The target was the CdiI immunity protein domain-containing protein from Comamonadaceae.

Target sequence: MRFELIDHLTKVYFGQDADILFGETGAEIMASYRESSTPAELAALRAEIADYLGSHDDVEAAFARDFPRDYIPEDFGTSAKQFLDSVLAAVQ

Starting nanobody, numbered sequentially: EVQLQESGGGLVQAGGSLRLSCAASGSEFEIILEGWYRQAPGKQREVVAVIHNDGKKRYVDSVKGRFTISRDNAKNTVYLQMNSLKPEDTAVYYCNVMQGSPYGPTEWGKGTLVTVSS

This is the structural model for those sequences.
């Protein structure tokens, strides 16, 4: 799967019950993601996001189709672009 | 593939205690967290308690102070100690694990029924 890291991130960390499982804010959720990740895995996620953003003219439509989220924390915004940019910032 | 089996449910009077067990078997990939969930008749399944791989624990507000999640790594088993049980705790209880990429939650098992009588 070309975008399996984005798929896993959205399905697991931003899925149903994410606020109880991982944390109420995107920053808290991404802290849990970083704790469970190696530097190589974080680099792979950054590369996947860059690839996704570069591969779609209408990122909002593509992301909503491909990676629906059940949990949308306020600190990460509501758009796909805001979300992906916030994830990138959290795993720098 | 991870296989999970819940046990320890039963009929208990209000104020009583039960200890649920979740035994894991089979081959596993990286575990992020293990959790207990419950589904009461006519309700959606809800998270009850989770334990992260670093040992941090989280609980839904309705069970805080009454339920305790714990893990025995030697037995590959997660427990839910349920004290001061209330009729509202009546539900089928399920355990599940969240796995690292590319996997997510395991398939749900049959669960174990807890009935709390008044």
């Amino acid at each position: 799967m070309r975008f399996e890291l984005i798929d896993h991130l959205t399905k697991v960390y931003f899925g149903q019950d994410a606020d109880i499982l991982f944390g109420e804010t995107g920053a808290e959720i991404m802290a849990s993601y970083r704790e469970s990740s190696t530097p190589a895995e974080l680099a792979a996620l950054r590369a996947e996001i860059a690839d996704y953003l570069g591969s779609h003219d209408d990122v909002e439509a593509a992301f909503a189709r491909d990676f629906p989220r059940d949990y949308i924390p306020e600190d990460f915004g509501t758009s796909a672009k805001q979300f992906l940019d916030s994830v990138l910032a959290a795993v720098q | 593939e991870v296989q999970l089996q819940e046990s320890g449910g039963g009929l208990v009077q209000a104020g009583g205690s039960l200890r649920l067990s979740c035994a894991a078997s089979g081959s596993e990939f990286e575990i992020i967290l293990e959790g207990w969930y419950r589904q009461a008749p006519g309700k959606q399944r809800e998270v009850v308690a989770v334990i992260h791989n670093d040992g941090k624990k989280r609980y839904v507000d309705s069970v805080k102070g009454r339920f305790t999640i714990s893990r025995d790594n030697a037995k590959n088993t997660v427990y839910l100690q349920m004290n001061s049980l209330k009729p509202e705790d009546t539900a089928v209880y399920y355990c599940n694990v969240m796995q690292g990429s590319p996997y997510g939650p395991t398939e749900w098992g049959k669960g174990t029924l807890v009935t709390v009588s008044s």

All structures, and all verdicts on whether binding rose, fell or held, were computed rather than measured.

## Mutant 1: E30N/G100V/G104P

In the starting parent, E30 lay near the like-charged target E41, while G100 and G104 in CDR3 grazed target H8 and V12. The calculation strongly disfavored the mutant. No new residue made steady contact, and the backbone of binder Q99, S101 and Y103 lost its hydrogen bonds to H8. Replacing the glycines may have distorted the loop.

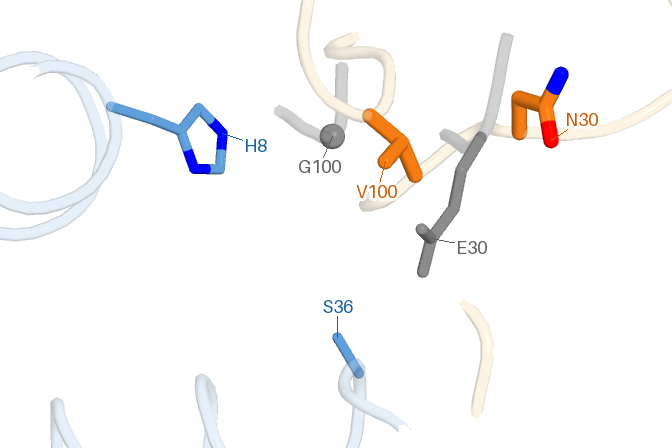
E30N and G100V near target H8 and S36, with old side chains gray, new ones orange and target residues blue. Only one of the repeated predictions is pictured each time, with dashes for its possible hydrogen bonds; some don't hold up in repeat predictions, and the text doesn't count them.

## Mutant 2: I32V/R58A/S101L

Binder I32 rested against target Y13 and F22, R58 hydrogen-bonded to the target backbone at D19 and I20, and S101's backbone bonded to target H8. This combination was heavily disfavored. No reliable pose emerged, leaving the cause unclear, although alanine cannot supply arginine's side-chain hydrogen bonds.

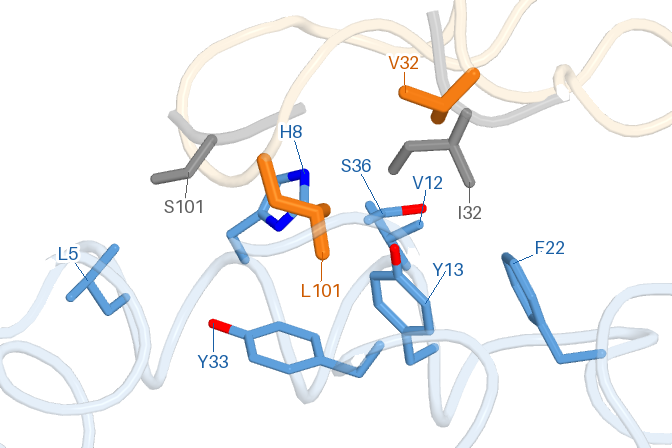
S101L and I32V, laid onto the parent's pose, near target H8, Y13 and F22.

## Mutant 3: V50G/D54N

In CDR2, V50 touched target L21, and D54 sat near another acid, target E35. The calculation favored this pair, which became the parent. N54 hydrogen-bonded to E35, plausibly turning repulsion into attraction. G50 only brushed L21, but binder V47 and R58 now packed there, and R58 moved its hydrogen bonding to the backbone of target F22.

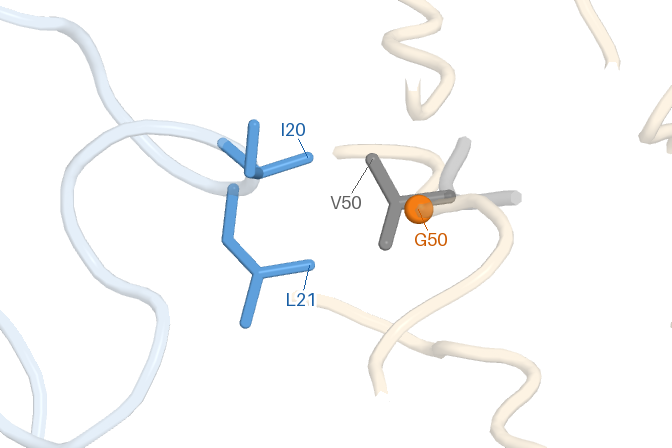
V50G beside target I20 and L21.

## Mutant 4: P102G/P105D

Binder P102 leaned on target E4, and P105 skimmed target V12. Replacing both was strongly disfavored. G102 made only faint contact, D105 none that lasted, and binder Y103 lost its backbone bond to target H8. Removing both prolines may have loosened CDR3, or the added acid may have suited this acidic target poorly.

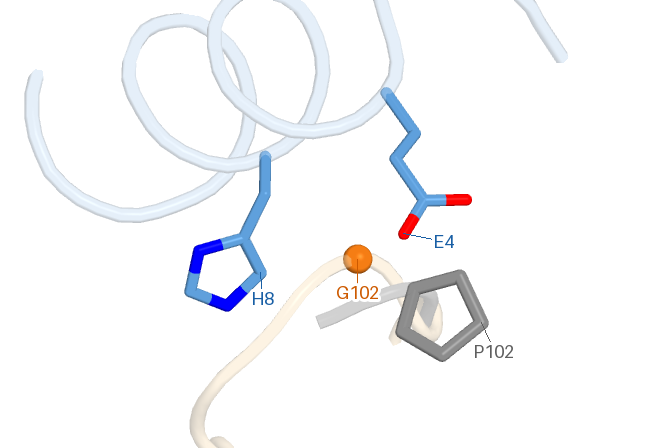
P102G near target E4 and H8.

## Mutant 5: I32A/L33H

In CDR1, I32 packed against target Y13 and F22, and L33 against target L21 and F22. The calculation came down heavily against these swaps. The pose shifted: H33 touched F22 and hydrogen-bonded to target S32, A32 merely grazed target S36, and binder N54 lost its bond to target E35. The new polar contact probably could not repay the lost hydrophobic packing.

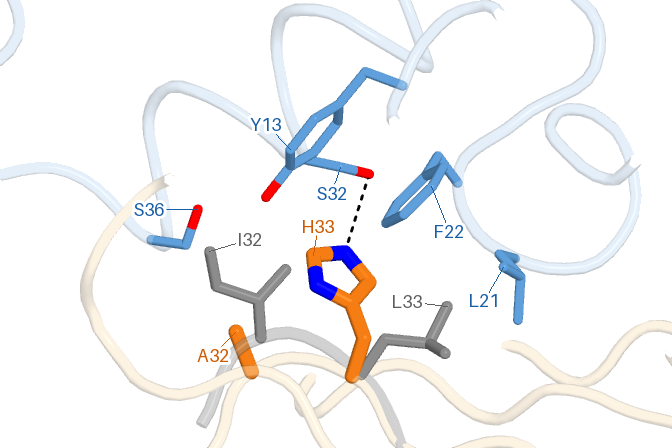
L33H and I32A near target Y13, F22 and S32, with the parent laid onto the new pose.

## Mutant 6: I32Q/H52I

Binder I32 and H52 both touched target F22, with I32 also reaching target Y13. The mutant was strongly disfavored. I52 stayed on F22, but in a shifted pose Q32 hydrogen-bonded to target H8 and binder L33 left target L21. A polar amide seemed a poor substitute for isoleucine against aromatic rings.

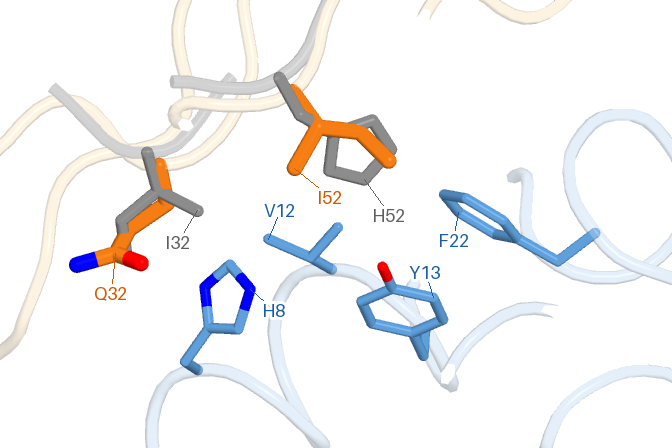
I32Q and H52I near target H8, Y13 and F22, with the parent laid onto the new pose.

## Mutant 7: H52M/K56R/R58N/S101P

Binder H52 touched target F22, K56 had no steady partner, R58 lay across target I20 to F22, and S101 bonded to target E4 and H8. The calculation favored the set, and it was carried forward. R56 formed a salt bridge with target E35 and a hydrogen bond to target S32, while N58 bonded to the backbone of target L21. M52 packed against target F22 and S32, and P101 against target L5 and H8. Both charge pairing and nonpolar packing may have contributed.

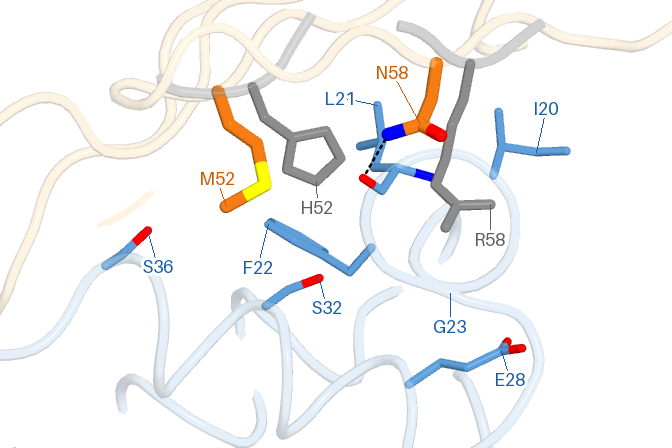
R58N and H52M near target L21, F22 and S32.

## Mutant 8: I32V/L33V/G100P

In the new parent, I32 contacted target Y13, L33 covered target L21 and F22, and G100 grazed target H8. The mutant was disfavored. V32 reached both Y13 and F22, and P100 still grazed H8, but V33 lost L21. The shorter side chains perhaps fitted less snugly, even though binder M98 picked up L21.

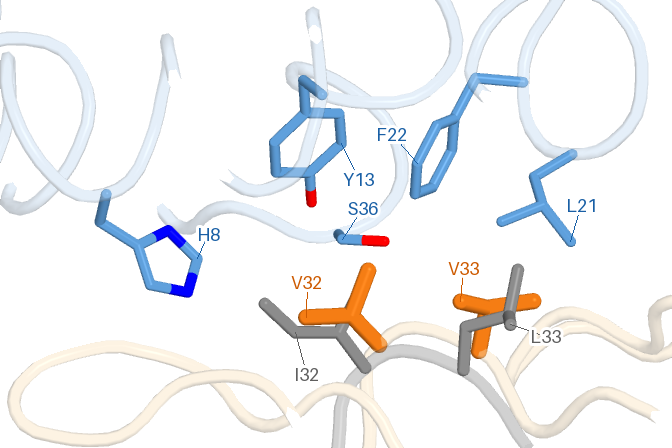
I32V and L33V near target Y13, L21 and F22.

## Mutant 9: M98I/Q99G/G100K

Binder M98 lay against target V12 and F22, while Q99's backbone bonded to target H8, which G100 brushed. The calculation was roughly indifferent, so the parent stayed. K100 formed a salt bridge with target E41 and G99 kept the backbone bond, but I98 lost F22 and binder N53 lost its hydrogen bond to target S36. Gains and losses may have cancelled.

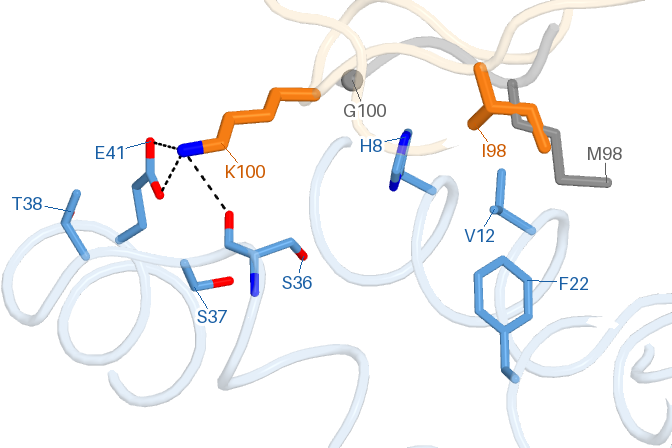
M98I and G100K near target V12, F22 and E41.

## Mutant 10: I32V/G100D/P102F

Binder I32 sat on target Y13, G100 lightly touched target H8, and P102 skimmed target E4 and K11. These swaps were sharply disfavored. The complex could not be modelled with confidence, so contacts offered no explanation, though D100 might have repelled target E41, which lysine had reached from that position.

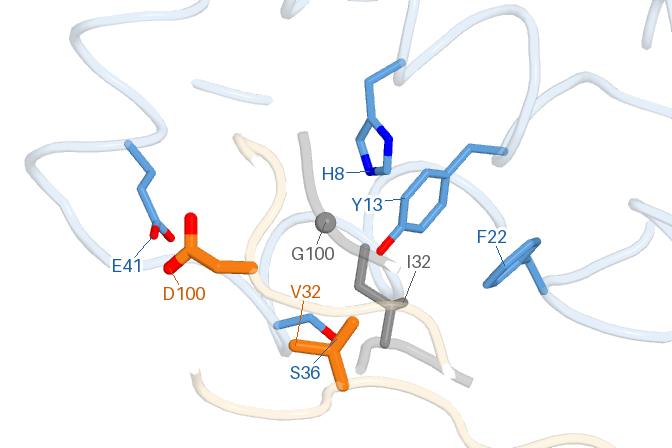
I32V and G100D with target H8, Y13 and E41.

## Mutant 11: I32F/G50A/G100T

Binder I32 met target Y13, while G50 and G100 only grazed target L21 and H8. The calculation strongly disfavored the mutant. F32 spread over target V12, Y13 and F22, while A50 and T100 added nothing. Binder M52 lost target S32, and N53 its bond to target S36, suggesting that the bulky ring displaced its neighbors.

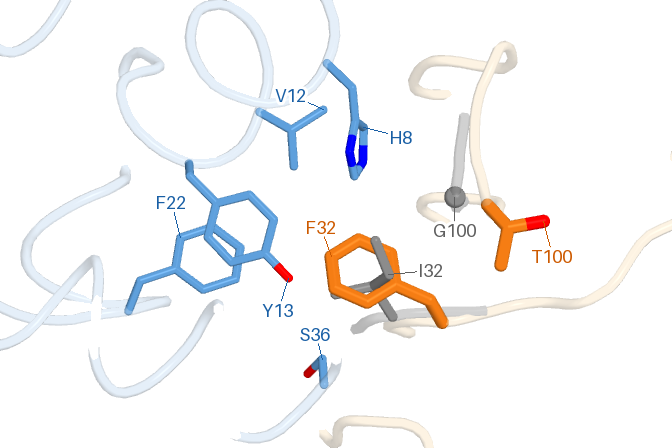
I32F and G100T near target V12, Y13 and F22.

## Mutant 12: R56Q/Y59I/M98Y/P101I

Binder R56 engaged target S32 and E35, and Y59 brushed target I20. M98 packed against target V12 and F22, and P101 against target L5 and H8. The set was heavily disfavored. With no dependable pose, the cause stayed uncertain, although neutral glutamine could not have kept the salt bridge.

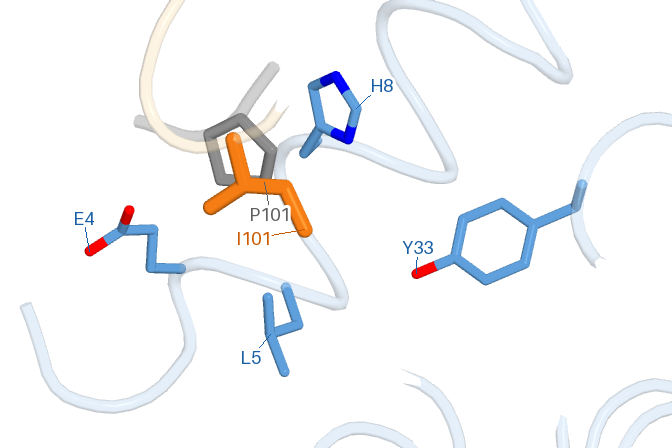
P101I with target E4, L5 and H8.

## Mutant 13: I32Y/Y59T

Binder I32 rested on target Y13, and Y59 made glancing contact with target I20. The calculation disfavored the pair by a wide margin. T59 still grazed I20, but Y32 lay on target S36 in a shifted pose, and binder N58 lost its bond to target L21. Tyrosine was probably too large for isoleucine's place.

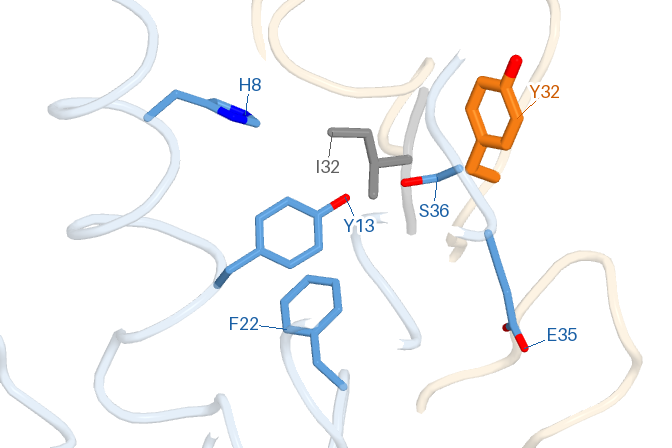
I32Y near target Y13, F22 and S36.

## Mutant 14: R56Y/N58F

Binder R56 bonded to target S32 and E35, and N58 to the backbone of target L21. The aromatic replacements were strongly disfavored. Y56 found no steady partner, and F58 packed against target I20 and L21 while binder V47 lost target D17 and L21. The new packing apparently could not replace the polar links.

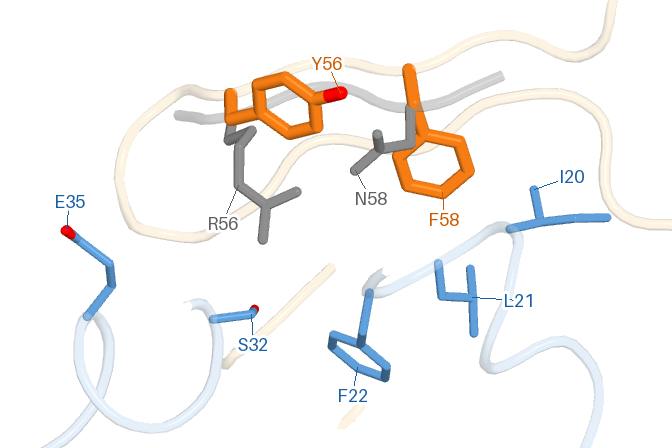
N58F and R56Y near target I20, L21 and E35.

## Mutant 15: Y59W/G100N/Y103A/P105G

Binder Y59, G100 and P105 lightly touched target I20, H8 and V12, respectively, and Y103's backbone bonded to H8. The calculation heavily disfavored this mutant. N100 hydrogen-bonded to H8 and W59 still grazed I20, but A103 and G105 made no lasting contact. Binder Q99 lost its bond to H8, and R56 its salt bridge to target E35, perhaps because a reshaped CDR3 unsettled the wider interface.

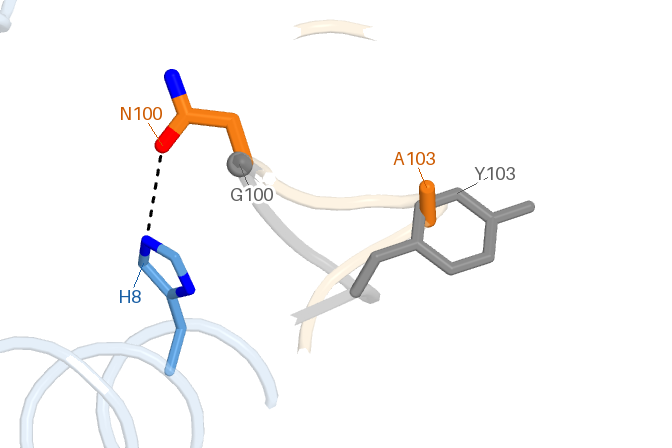
G100N and Y103A beside target H8.

## Mutant 16: N54S/G100K/P102G

Binder N54 hydrogen-bonded to target E35, G100 grazed target H8, and P102 skimmed target E4 and K11. Favored by the calculation, this mutant became the parent. S54 kept the E35 bond, K100 formed a salt bridge with target E41, and G102's backbone bonded to E4. Binder E30 also no longer sat near E41. These changes likely outweighed the lost bond from binder Y103 to H8. G100K and P102G had earlier appeared in neutral and disfavored mutants, respectively, so a verdict on a group need not apply to each swap.

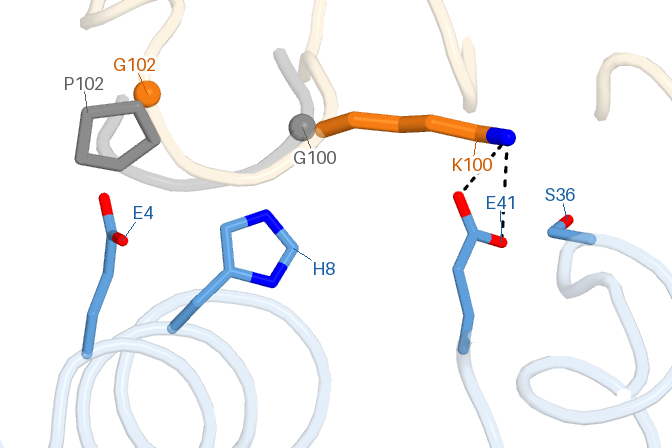
G100K and P102G near target E4, H8 and E41.

## What this target wants

Mutant 16 was the best design, strongly favored over the start, and carried V50G/H52M/D54S/K56R/R58N/G100K/S101P/P102G.

Final sequence: EVQLQESGGGLVQAGGSLRLSCAASGSEFEIILEGWYRQAPGKQREVVAGIMNSGRKNYVDSVKGRFTISRDNAKNTVYLQMNSLKPEDTAVYYCNVMQKPGYGPTEWGKGTLVTVSS

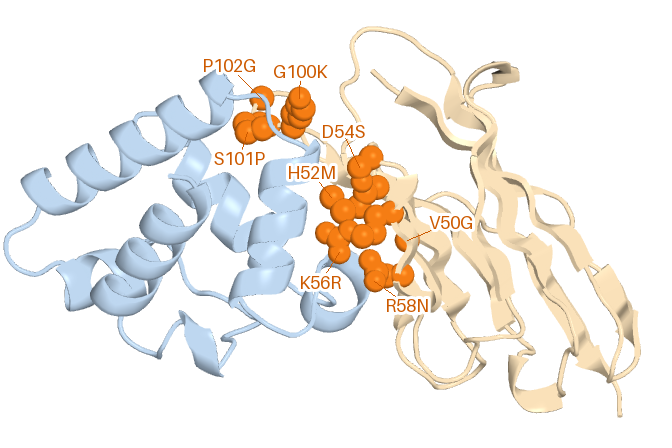
The final complex, with the target pale blue, the binder pale orange and side chains that differ from the start as orange spheres.

The predictions favored a center of medium-sized hydrophobic side chains: binder I32 on target Y13, with L33, M52 and M98 around target F22, and framework V47 and V60 on target I20. Every mutant that replaced I32, whether with a smaller, polar or aromatic residue, was disfavored, although none changed it alone.

Around that center, the favored designs met the target's acids with positive or neutral polar groups: binder R56 and S54 at target E35, and binder K100 at target E41. Binder N58 offered a hydrogen bond to the target backbone at L21. In CDR3, P101 packed against the target helix bearing E4, L5 and H8, while the backbones of Q99 and G102 bonded to it.

The predictions argued against acids facing target E35 or E41, against giving up arginine at binder position 56, and against CDR3 changes that broke Q99's backbone bond to target H8. Because swaps always came in groups, each of these preferences remained an inference.